The starting design was an antibody Fv set against the PknH-like extracellular domain-containing protein of Mycobacterium, with its heavy chain over loops and strands and its light chain reaching a helix. All structures and binding effects described here were inferred by computation, not observed in experiments.

Target sequence: MAPINEITNTVAVYPDATAARGALNQLNATLDQCVSLHHTGYDFVLNKPDTQTLKLSSDGWIHLYTVKSSVLVSVGVLGIEPTEQVADRVLQTVTDRIK

Starting design: VH: QVQLVQSGAEVKKPGASVKVSCKGSGYNFKDYKIHWVRQAPGQRLEWIGEIRPRSGETKYNQKFKGRVTLTVDISASTAYMELSSLRSEDTAVYYCARFARFPGYVPSLDIWGQGTLVTVSS VL: DVVMTQSPLSLPVTPGEPASISCRSSQSLLNLMGLTHLNWYLQKPGQSPQLLIYGVSNRFSGVPDRFSGSGSGTDFTLKISRVEAEDVGVYYCMQSLTTPLTFGQGTKVEIK

In silico complex, binder last:
């Protein structure tokens, strides 16, 4: 039986905070374009809970992007309930390690 | 254990309809799309359509336009595919499969039903 | 529709030897996020398809590490480092970028 639960996190380090925020803004613009194409690979809901965070959700899946300092953090959670709370907790754990 | 269990084999005459059921268990049924795929003897897998259980929203392969209807009964954790005006070339194994999105946005059909053979013959 | 083309269509192998299967798509499977929507399935005799690899190179849980995927854009490869008897069946690539979801013709792997 293949497992149905996964958590991932990754970080991208930029030269400074302005570059990290720029990357998030470009990502937001790219995701907006993806959603507008209505392809099955992009049929998720895109929200912006705050000015430095993007949230994607669909069918038991939550993905969060956030910027702290010069770092863009990416967290994805699949199949673990309560999915949103788990994703928020993982994101907080990762961002707490960033100065 | 996550699984999809389909209804049994069917033998139909041309012009009839068939309705195949697909019951999900071991997961939150309403949170995952169900896709339907068929495989005629010796042929590649062919996508029929998808349904989002929470909303009832469907998409269909244009090849089946007007002949296929996908529905769900959330309370029974069951999806249905109905194919009408059957022809001999509709003889195939029909699969339901769960559409899961892995971290990094690459969706795939991760759990498949056991398949339902539909035979259309005079 | 995205056309998926596999080669070879038939692949007899000796147990313990490597196997390699090619898949080509009629258009790029790369999404705007830099991820590629190419998946591999195995259909063992008498069974439904089972997911092996998603996103080009990620093994699905429970899939042995002798299976590996590679490629980019429109050209992809599935490799089995040492074929075992339980690896026989038909291998399919599939794209999940756009509907209709489309599969390759299949590559039948069998023991010679």
């Amino acid at each position: 039986m293949a497992p149905i639960n996964e958590i991932t996190n990754t970080v991208a380090v930029y030269p400074d905070a302005t570059a990290a925020r720029g990357a998030l803004n470009q990502l937001n613009a790219t995701l907006d374009q993806c959603v507008s194409l209505h392809h099955t690979g992009y049929d998720f809901v895109l929200n912006k809970p705050d000015t430095q965070t993007l949230k994607l959700s669909s069918d038991g899946w939550i993905h969060l992007y956030t910027v702290k300092s010069s770092v863009l953090v990416s967290v994805g959670v699949l199949g673990i309930e309560p999915t949103e709370q788990v994703a928020d907790r993982v994101l907080q754990t990762v961002t707490d390690r960033i100065k | 254990q996550v699984q999809l269990v389909q209804s049994g084999a069917e033998v139909k005459k041309p012009g009839a309809s068939v309705k195949v059921s697909c019951k999900g268990s071991g997961y939150n049924f309403k949170d995952y799309k169900i896709h339907w795929v068929r495989q005629a003897p010796g042929q590649r897998l062919e996508w029929i359509g998808e349904i989002r259980p929470r909303s009832g929203e469907t998409k269909y392969n244009q090849k089946f336009k007007g002949r296929v209807t996908l529905t769900v009964d959330i309370s029974a954790s069951t999806a249905y595919m109905e194919l009408s005006s059957l022809r001999s070339e509709d003889t195939a194994v029909y699969y339901c499969a769960r559409f899961a999105r892995f971290p990094g946005y690459v969706p795939s059909l991760d759990i498949w039903g056991q398949g339902t053979l539909v035979t259309v013959s005079s | 529709d995205v056309v998926m083309t596999q080669s070879p269509l038939s692949l007899p192998v000796t147990p313990g030897e490597p196997a390699s299967i090619s898949c080509r798509s009629s258009q790029s499977l790369l999404n705007l996020m830099g991820l590629t929507h190419l998946n591999w399935y195995l259909q063992k005799p008498g069974q439904s398809p089972q997911l092996l690899i998603y996103g080009v190179s990620n093994r699905f849980s429970g899939v042995p590490d002798r299976f590996s995927g590679s490629g980019s854009g429109t050209d992809f490869t599935l490799k089995i480092s040492r074929v075992e008897a339980e690896d026989v069946g038909v291998y399919y690539c599939m794209q999940s970028l756009t509907t209709p979801l489309t599969f390759g013709q299949g590559t039948k792997v069998e023991i010679k």

Binder residues carry H: or L: for the heavy or light chain, target residues have no prefix, and numbering runs sequentially along each chain.

H:K33, H:R52 and H:R101 formed salt bridges with D43, and H:R52 also paired with D59. Further along CDR-H3, H:F102 and H:Y105 lay against strand residues including L78 and W61. CDR-L3 met the loop at T40 and G41, while L:M33 of CDR-L1 rested on the helix at L27, T30 and L31. Each mutant was compared with the reference, meaning the best design up to that point.

## Mutant 1: H:D31A + L:N31D

In CDR-H1, H:D31 touched D59, made a backbone hydrogen bond with G60 and sat near the like-charged E81. L:N31 in CDR-L1 lay against Y42. Applied to the starting design, H:D31A + L:N31D was predicted to favor binding strongly, and this mutant became the reference.

The alanine only grazed the target, but H:R54 gained a salt bridge to E81, and L:D31 hydrogen-bonded to Y42. Relief of charge repulsion and a better acceptor for the tyrosine hydroxyl may both have helped, though their shares could not be separated.

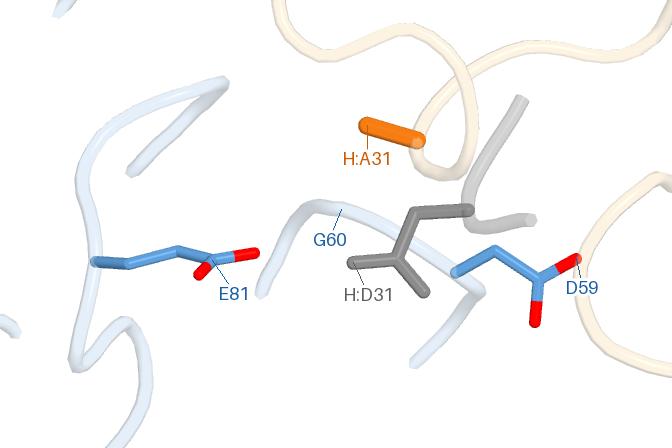
H:D31A beside D59, G60 and E81, with the old side chain gray, the new one orange and target residues blue. The close-ups each come from a single predicted structure, whose polar contacts are dashed; the description keeps to bonds found in a majority of the models.

## Mutant 2: H:N28Y

H:N28 in CDR-H1 hydrogen-bonded to E81. The H:N28Y variant was expected to leave the binder about as able to bind, so the reference stood. Tyrosine kept a bond to E81 and added packing against G60 and G79, which suggested that the site tolerated a ring without rewarding it.

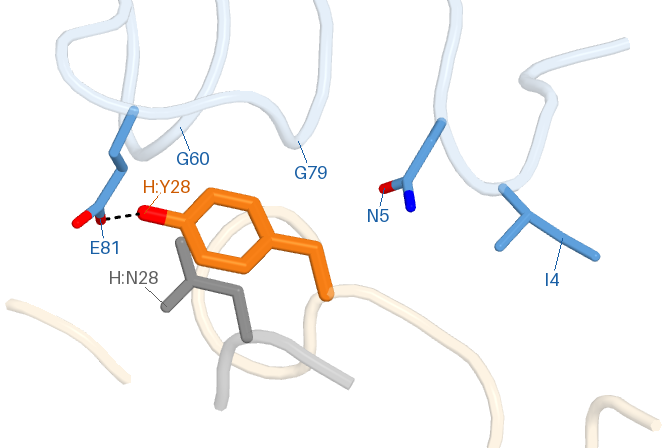
H:N28Y with I4, N5, G60, G79 and E81.

## Mutant 3: H:Y32V

H:Y32 in CDR-H1 brushed P3, I4 and L78. Against the reference, H:Y32V was computed to bind more strongly, and it was carried forward. Valine made no lasting target contact, but H:A31 settled against G60 and H:R98 bonded to the P3 backbone. The benefit was probably indirect, a matter of how the neighbors sat in this particular background.

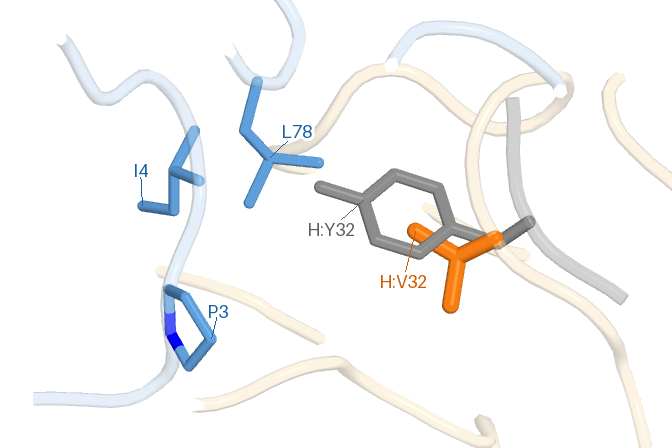
H:Y32V near P3, I4 and L78.

## Mutant 4: H:A100F + H:Y105R

Within CDR-H3, H:A100 touched P3, while H:Y105 lay against Y42, L56 and W61 and hydrogen-bonded to Y65. Introducing H:A100F + H:Y105R gave essentially no shift in predicted binding, and neither mutation was kept. Phenylalanine covered L78 as well as P3, whereas arginine gave up the tyrosine's contacts and merely skimmed P3. A gain and a loss may have cancelled.

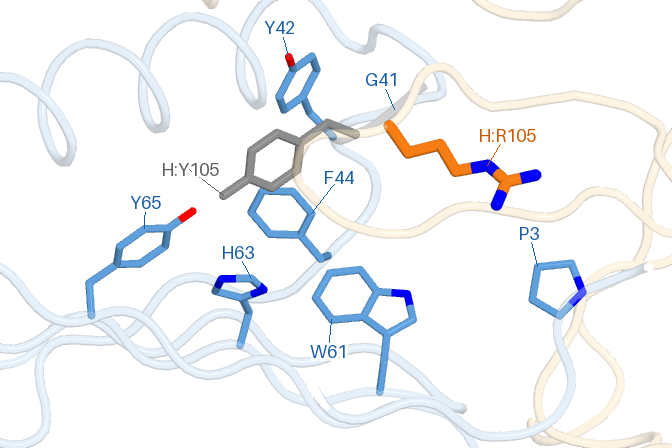
H:Y105R with target residues including P3, Y42, W61 and Y65.

## Mutant 5: L:L97S

L:L97 in CDR-L3 leaned on H39 and shared a backbone hydrogen bond with T40. Applied to the reference, L:L97S was predicted to disfavor binding and was dropped. Serine preserved the backbone bond but lost H39, so the leucine's packing probably mattered in its own right.

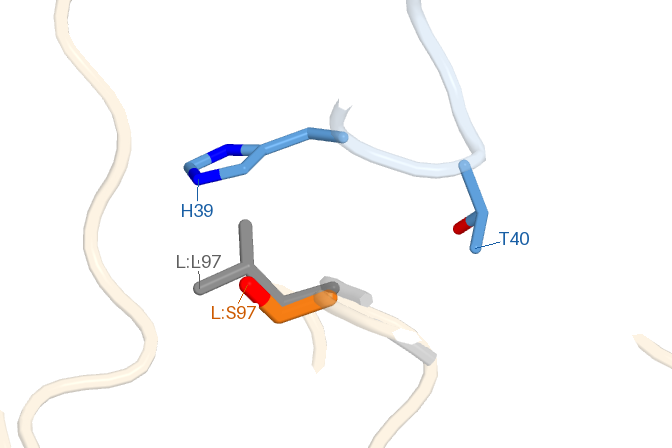
L:L97S beside H39 and T40.

## Mutant 6: H:N28T + H:Y105G + L:M33F

H:N28 bonded to E81 and the G79 backbone, H:Y105 lay among Y42, L56, W61 and Y65, and L:M33 touched L27, T30, L31 and Y42. The triple variant was expected to leave the binder far less able to bind, and was set aside.

Threonine lost both hydrogen bonds and glycine had no stable contact, while phenylalanine kept the methionine's partners and added C34. The heavy-chain losses seemed the likelier cause, although a poorly fitting ring could not be excluded.

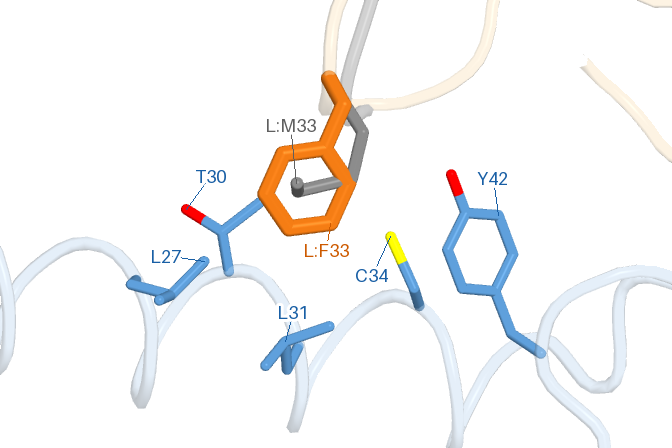
L:M33F with L27, T30, L31, C34 and Y42.

## Mutant 7: H:N28K

Here H:N28, with its bonds to G79 and E81, was changed alone. Against the reference, H:N28K was computed to bind more weakly and was not kept. Lysine touched E81 without forming a salt bridge, and the bridge from H:K30 to E81 disappeared too. Since tyrosine had kept a hydrogen bond and been tolerated, that bond seemed more useful here than an opposite charge.

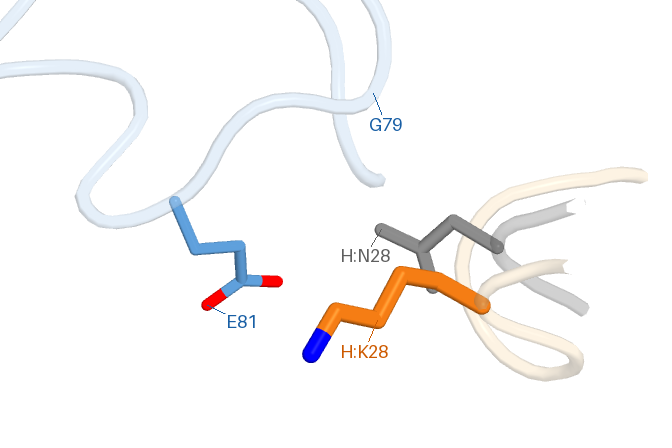
H:N28K near G79 and E81.

## Mutant 8: L:L32I + L:S96G

L:L32 in CDR-L1 rested on the helical residues Q33 and L37, and L:S96 in CDR-L3 bonded to T40 through its backbone. Introducing L:L32I + L:S96G brought a decline in predicted binding, so the reference stayed.

Isoleucine traded L37 for T30 and C34, and glycine retained the T40 bond. Either the altered fit of a beta-branched side chain or a looser CDR-L3 could have been responsible.

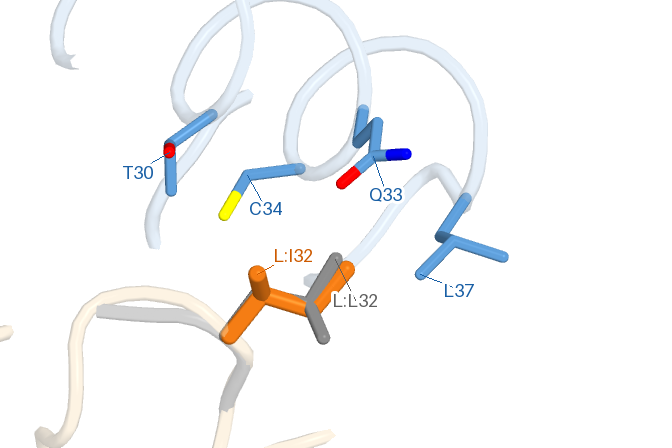
L:L32I with T30, Q33, C34 and L37.

## Mutant 9: H:Y27G + H:K59Q

H:Y27 in CDR-H1 grazed I4, and H:K59 in CDR-H2 only just reached D43. Applied to the reference, H:Y27G + H:K59Q was predicted to disfavor binding and was discarded.

Glycine still grazed I4 and glutamine had no settled contact, which explained little. Elsewhere, the links from H:K30 to E81 and H:R98 to P3 were lost, perhaps because the tyrosine had helped shape CDR-H1 and its surroundings.

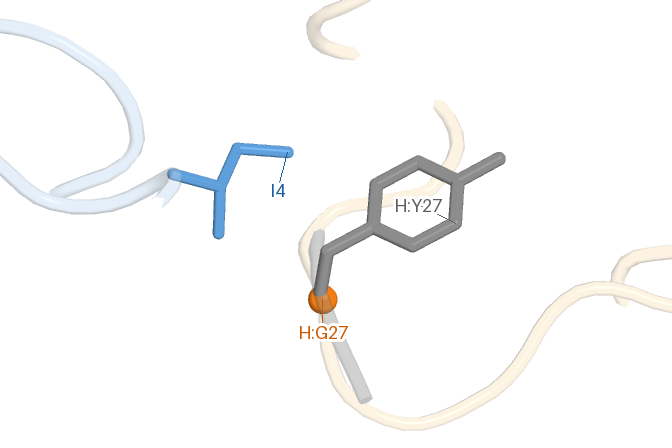
H:Y27G beside I4.

## Mutant 10: H:R101Q + H:P107G + L:D31K

In CDR-H3, H:R101 bonded to the G41 backbone and lay on W61, and H:P107 touched G41. L:D31 hydrogen-bonded to Y42. This variant was expected to leave the binder much less able to bind, and it went no further.

No reliable binding arrangement emerged, so new contacts could not be read. All three original residues had engaged the same target loop, and changing them together may have undone a central anchor.

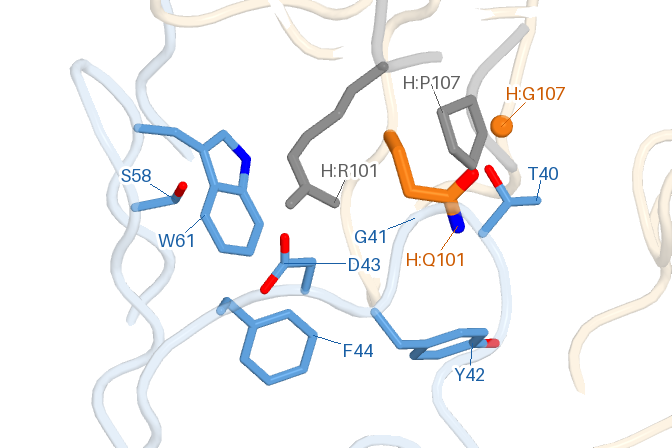
H:R101Q + H:P107G with target residues including G41, Y42, D43 and W61.

## Mutant 11: L:L32Y

L:L32 lay against Q33 and L37 on the helix. Set against the reference, L:L32Y was roughly equivalent in computed binding and was not adopted. Tyrosine kept both partners, so there was apparently room for a larger side chain but little more for it to grip.

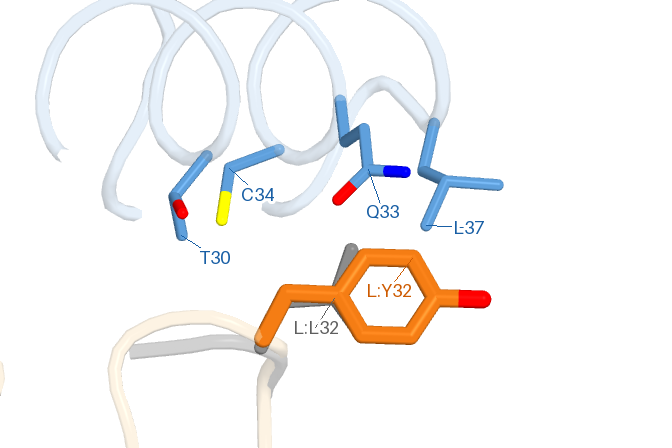
L:L32Y alongside T30, Q33, C34 and L37.

## Mutant 12: H:R54Y

H:R54 in CDR-H2 lay against D59 and formed a salt bridge with E81. Introducing H:R54Y produced a decline in modelled binding, and arginine was retained. Tyrosine still touched D59, but the E81 bridge went, as did the one from H:R52 to D59. This acidic patch appeared to need positive charge as well as bulk.

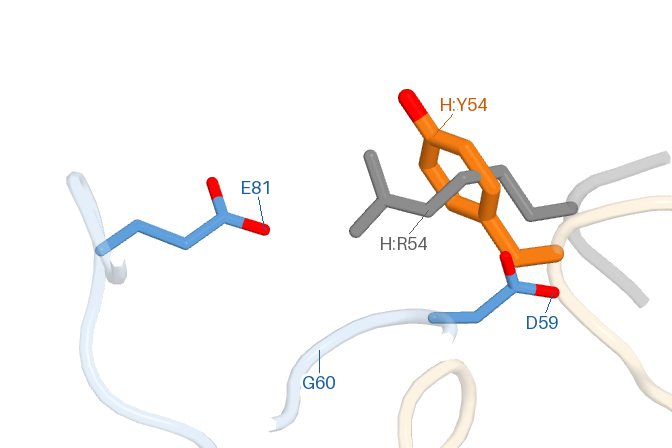
H:R54Y with D59, G60 and E81.

## Mutant 13: H:R101H + H:D110R + L:M33L

H:R101 engaged G41 and W61, H:D110 in CDR-H3 skimmed A2 and P3, and L:M33 spanned the helix and Y42. Applied to the reference, the three mutations were predicted to disfavor binding, and none was kept.

Histidine preserved the G41 bond and added contacts including F44, and H:R110 met A2. However, leucine no longer reached L27, and both H:K30 and H:R54 lost their bridges to E81. Those losses plausibly outweighed the new packing.

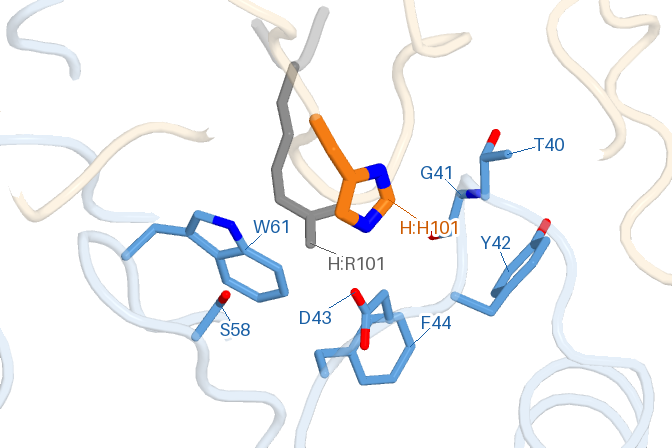
H:R101H with target residues including G41, D43, F44 and W61.

## Mutant 14: L:M33V

L:M33 touched L27, T30, L31 and Y42. The L:M33V variant was expected to leave the binder far less able to bind, so methionine stayed. Valine held T30 and L31 but lost L27 and Y42, and the adjacent L:L32 slipped off L37. A short, branched side chain probably could not span this largely hydrophobic surface.

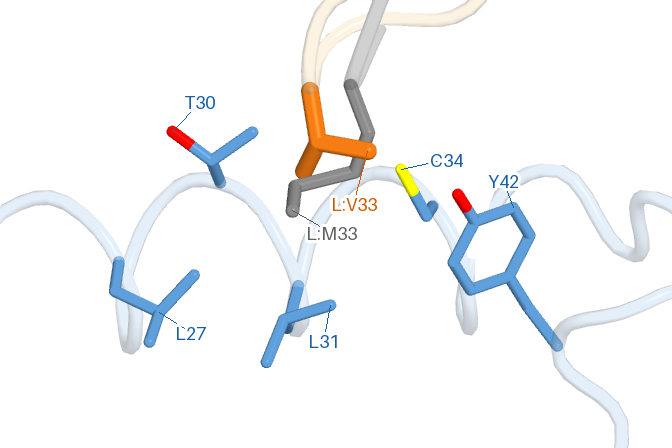
L:M33V with L27, T30, L31, C34 and Y42.

## Mutant 15: H:K33N + H:R98L + H:I111F

H:K33 in CDR-H1 formed a salt bridge with D43. At the two ends of CDR-H3, H:R98 bonded to the P3 backbone and H:I111 touched A2. Against the reference, the triple mutant was computed to bind more weakly and was dropped.

Asparagine only brushed D59, leucine made no consistent contact, and phenylalanine lay on M1. H:R101 picked up a bridge to D43, but apparently this did not make up for the lost polar interactions.

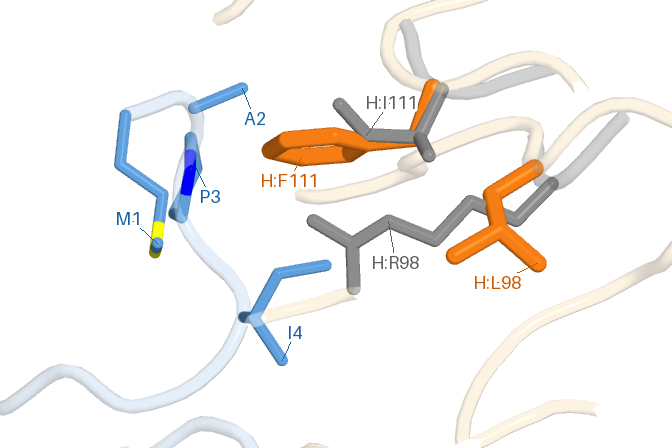
H:R98L + H:I111F near M1, A2, P3 and I4.

## Mutant 16: L:L97F + L:L101K

In CDR-L3, L:L97 engaged H39 and the T40 backbone, while L:L101 lightly touched T40. Introducing L:L97F + L:L101K gave a decline in predicted binding, leaving the reference in place.

Both new residues kept much the same partners, so local contacts did not explain the result. The bridges from H:K30 and H:R54 to E81 were lost, which may have reflected a shift in how the whole Fv sat.

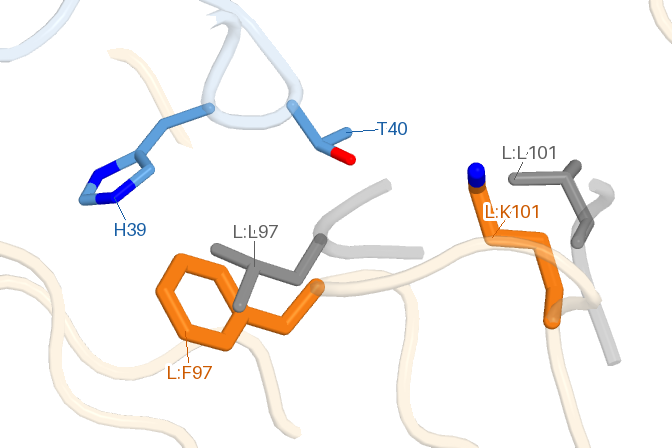
L:L97F + L:L101K beside H39 and T40.

## Mutant 17: H:V32Y + H:A100F + L:T99L

H:V32 had no stable target contact, H:A100 touched P3, and L:T99 in CDR-L3 grazed T40. Applied to the reference, H:V32Y + H:A100F + L:T99L was predicted to favor binding, and all three were carried forward.

The restored tyrosine now bonded to the I4 backbone and lay on L78, phenylalanine covered P3 and L78, and leucine pressed against T40. Removing this tyrosine had helped earlier, so its value probably depended on context, perhaps on sharing L78 with H:F100. No one mutation could be given the credit.

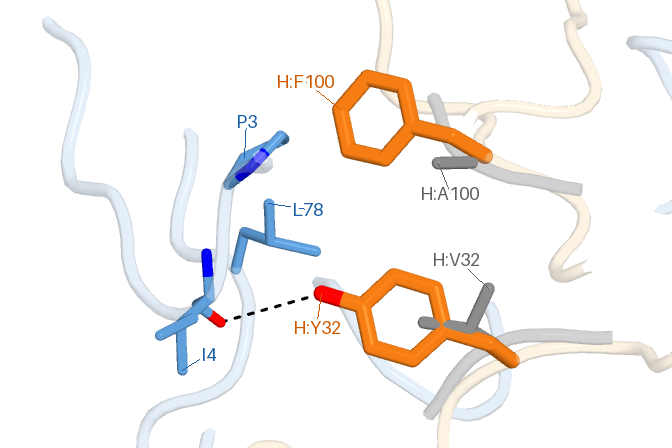
H:V32Y + H:A100F with P3, I4 and L78.

## Mutant 18: H:R98W + H:D110F

H:R98 hydrogen-bonded to the P3 backbone, and H:D110 skimmed A2 and P3. The H:R98W + H:D110F variant was expected to leave the binder about as able to bind, and was not adopted. Tryptophan lay on A2 and I4 and phenylalanine on P3, but the hydrogen bond went, along with the contact between framework residue H:V2 and I4. It looked like an even exchange.

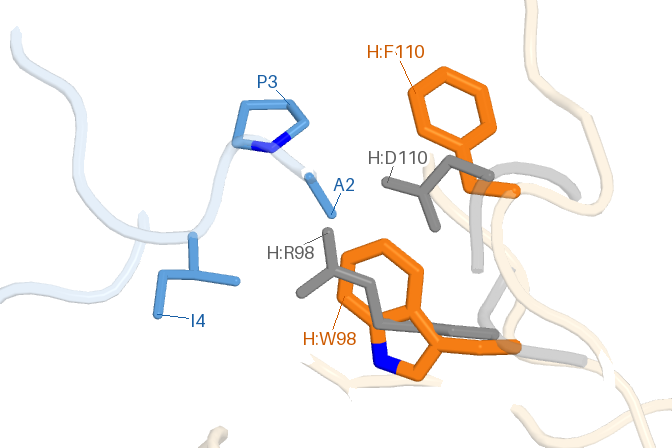
H:R98W + H:D110F near A2, P3 and I4.

## The resulting design

The best design was mutant 17, predicted to bind far better than the start. With H:Y32 restored, its net mutations were H:D31A + H:A100F + L:N31D + L:T99L.

Final design: VH: QVQLVQSGAEVKKPGASVKVSCKGSGYNFKAYKIHWVRQAPGQRLEWIGEIRPRSGETKYNQKFKGRVTLTVDISASTAYMELSSLRSEDTAVYYCARFFRFPGYVPSLDIWGQGTLVTVSS VL: DVVMTQSPLSLPVTPGEPASISCRSSQSLLDLMGLTHLNWYLQKPGQSPQLLIYGVSNRFSGVPDRFSGSGSGTDFTLKISRVEAEDVGVYYCMQSLTLPLTFGQGTKVEIK

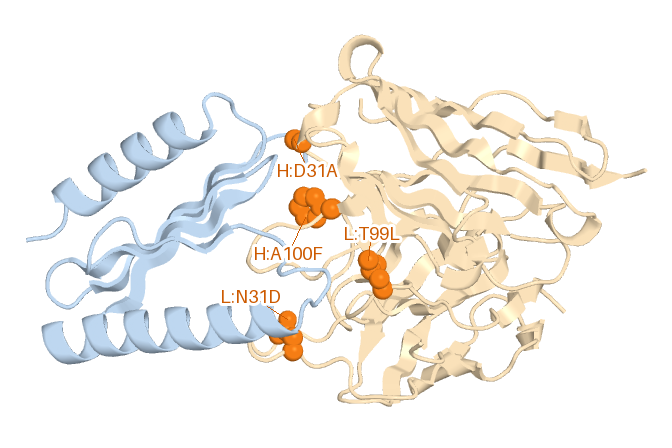
The whole final complex, with the target pale blue, the binder pale orange and side chains that differ from the start as orange spheres.

## What this target wanted

Opposite the acidic D43, D59 and E81, the predictions favored positive side chains at H:K33, H:R52 and H:R54, with the clearest evidence for H:R54. Nearby they favored a small neutral residue at H:A31 and a hydrogen-bonding one at H:N28, where tyrosine served and lysine did not.

The loop from H39 to Y42 was held by backbone hydrogen bonds involving H:R101 and CDR-L3, an acceptor at L:D31, and nonpolar packing from H:P107, L:L97 and L:L99. On the helix, the predictions favored the long, flexible L:M33, while L:L32 could be leucine or tyrosine. Around P3 and L78, the best design placed the aromatic H:Y32, H:F100 and H:F102, although more rings beside the target's N-terminus brought no predicted gain.

The single mutations argued against shortening L:M33, putting a small polar residue at L:L97, or removing the charge of H:R54. Less directly, the combined mutations argued against an acidic residue close to E81, glycine in place of H:Y27 or H:Y105, and changing several partners of G41 and Y42 at once.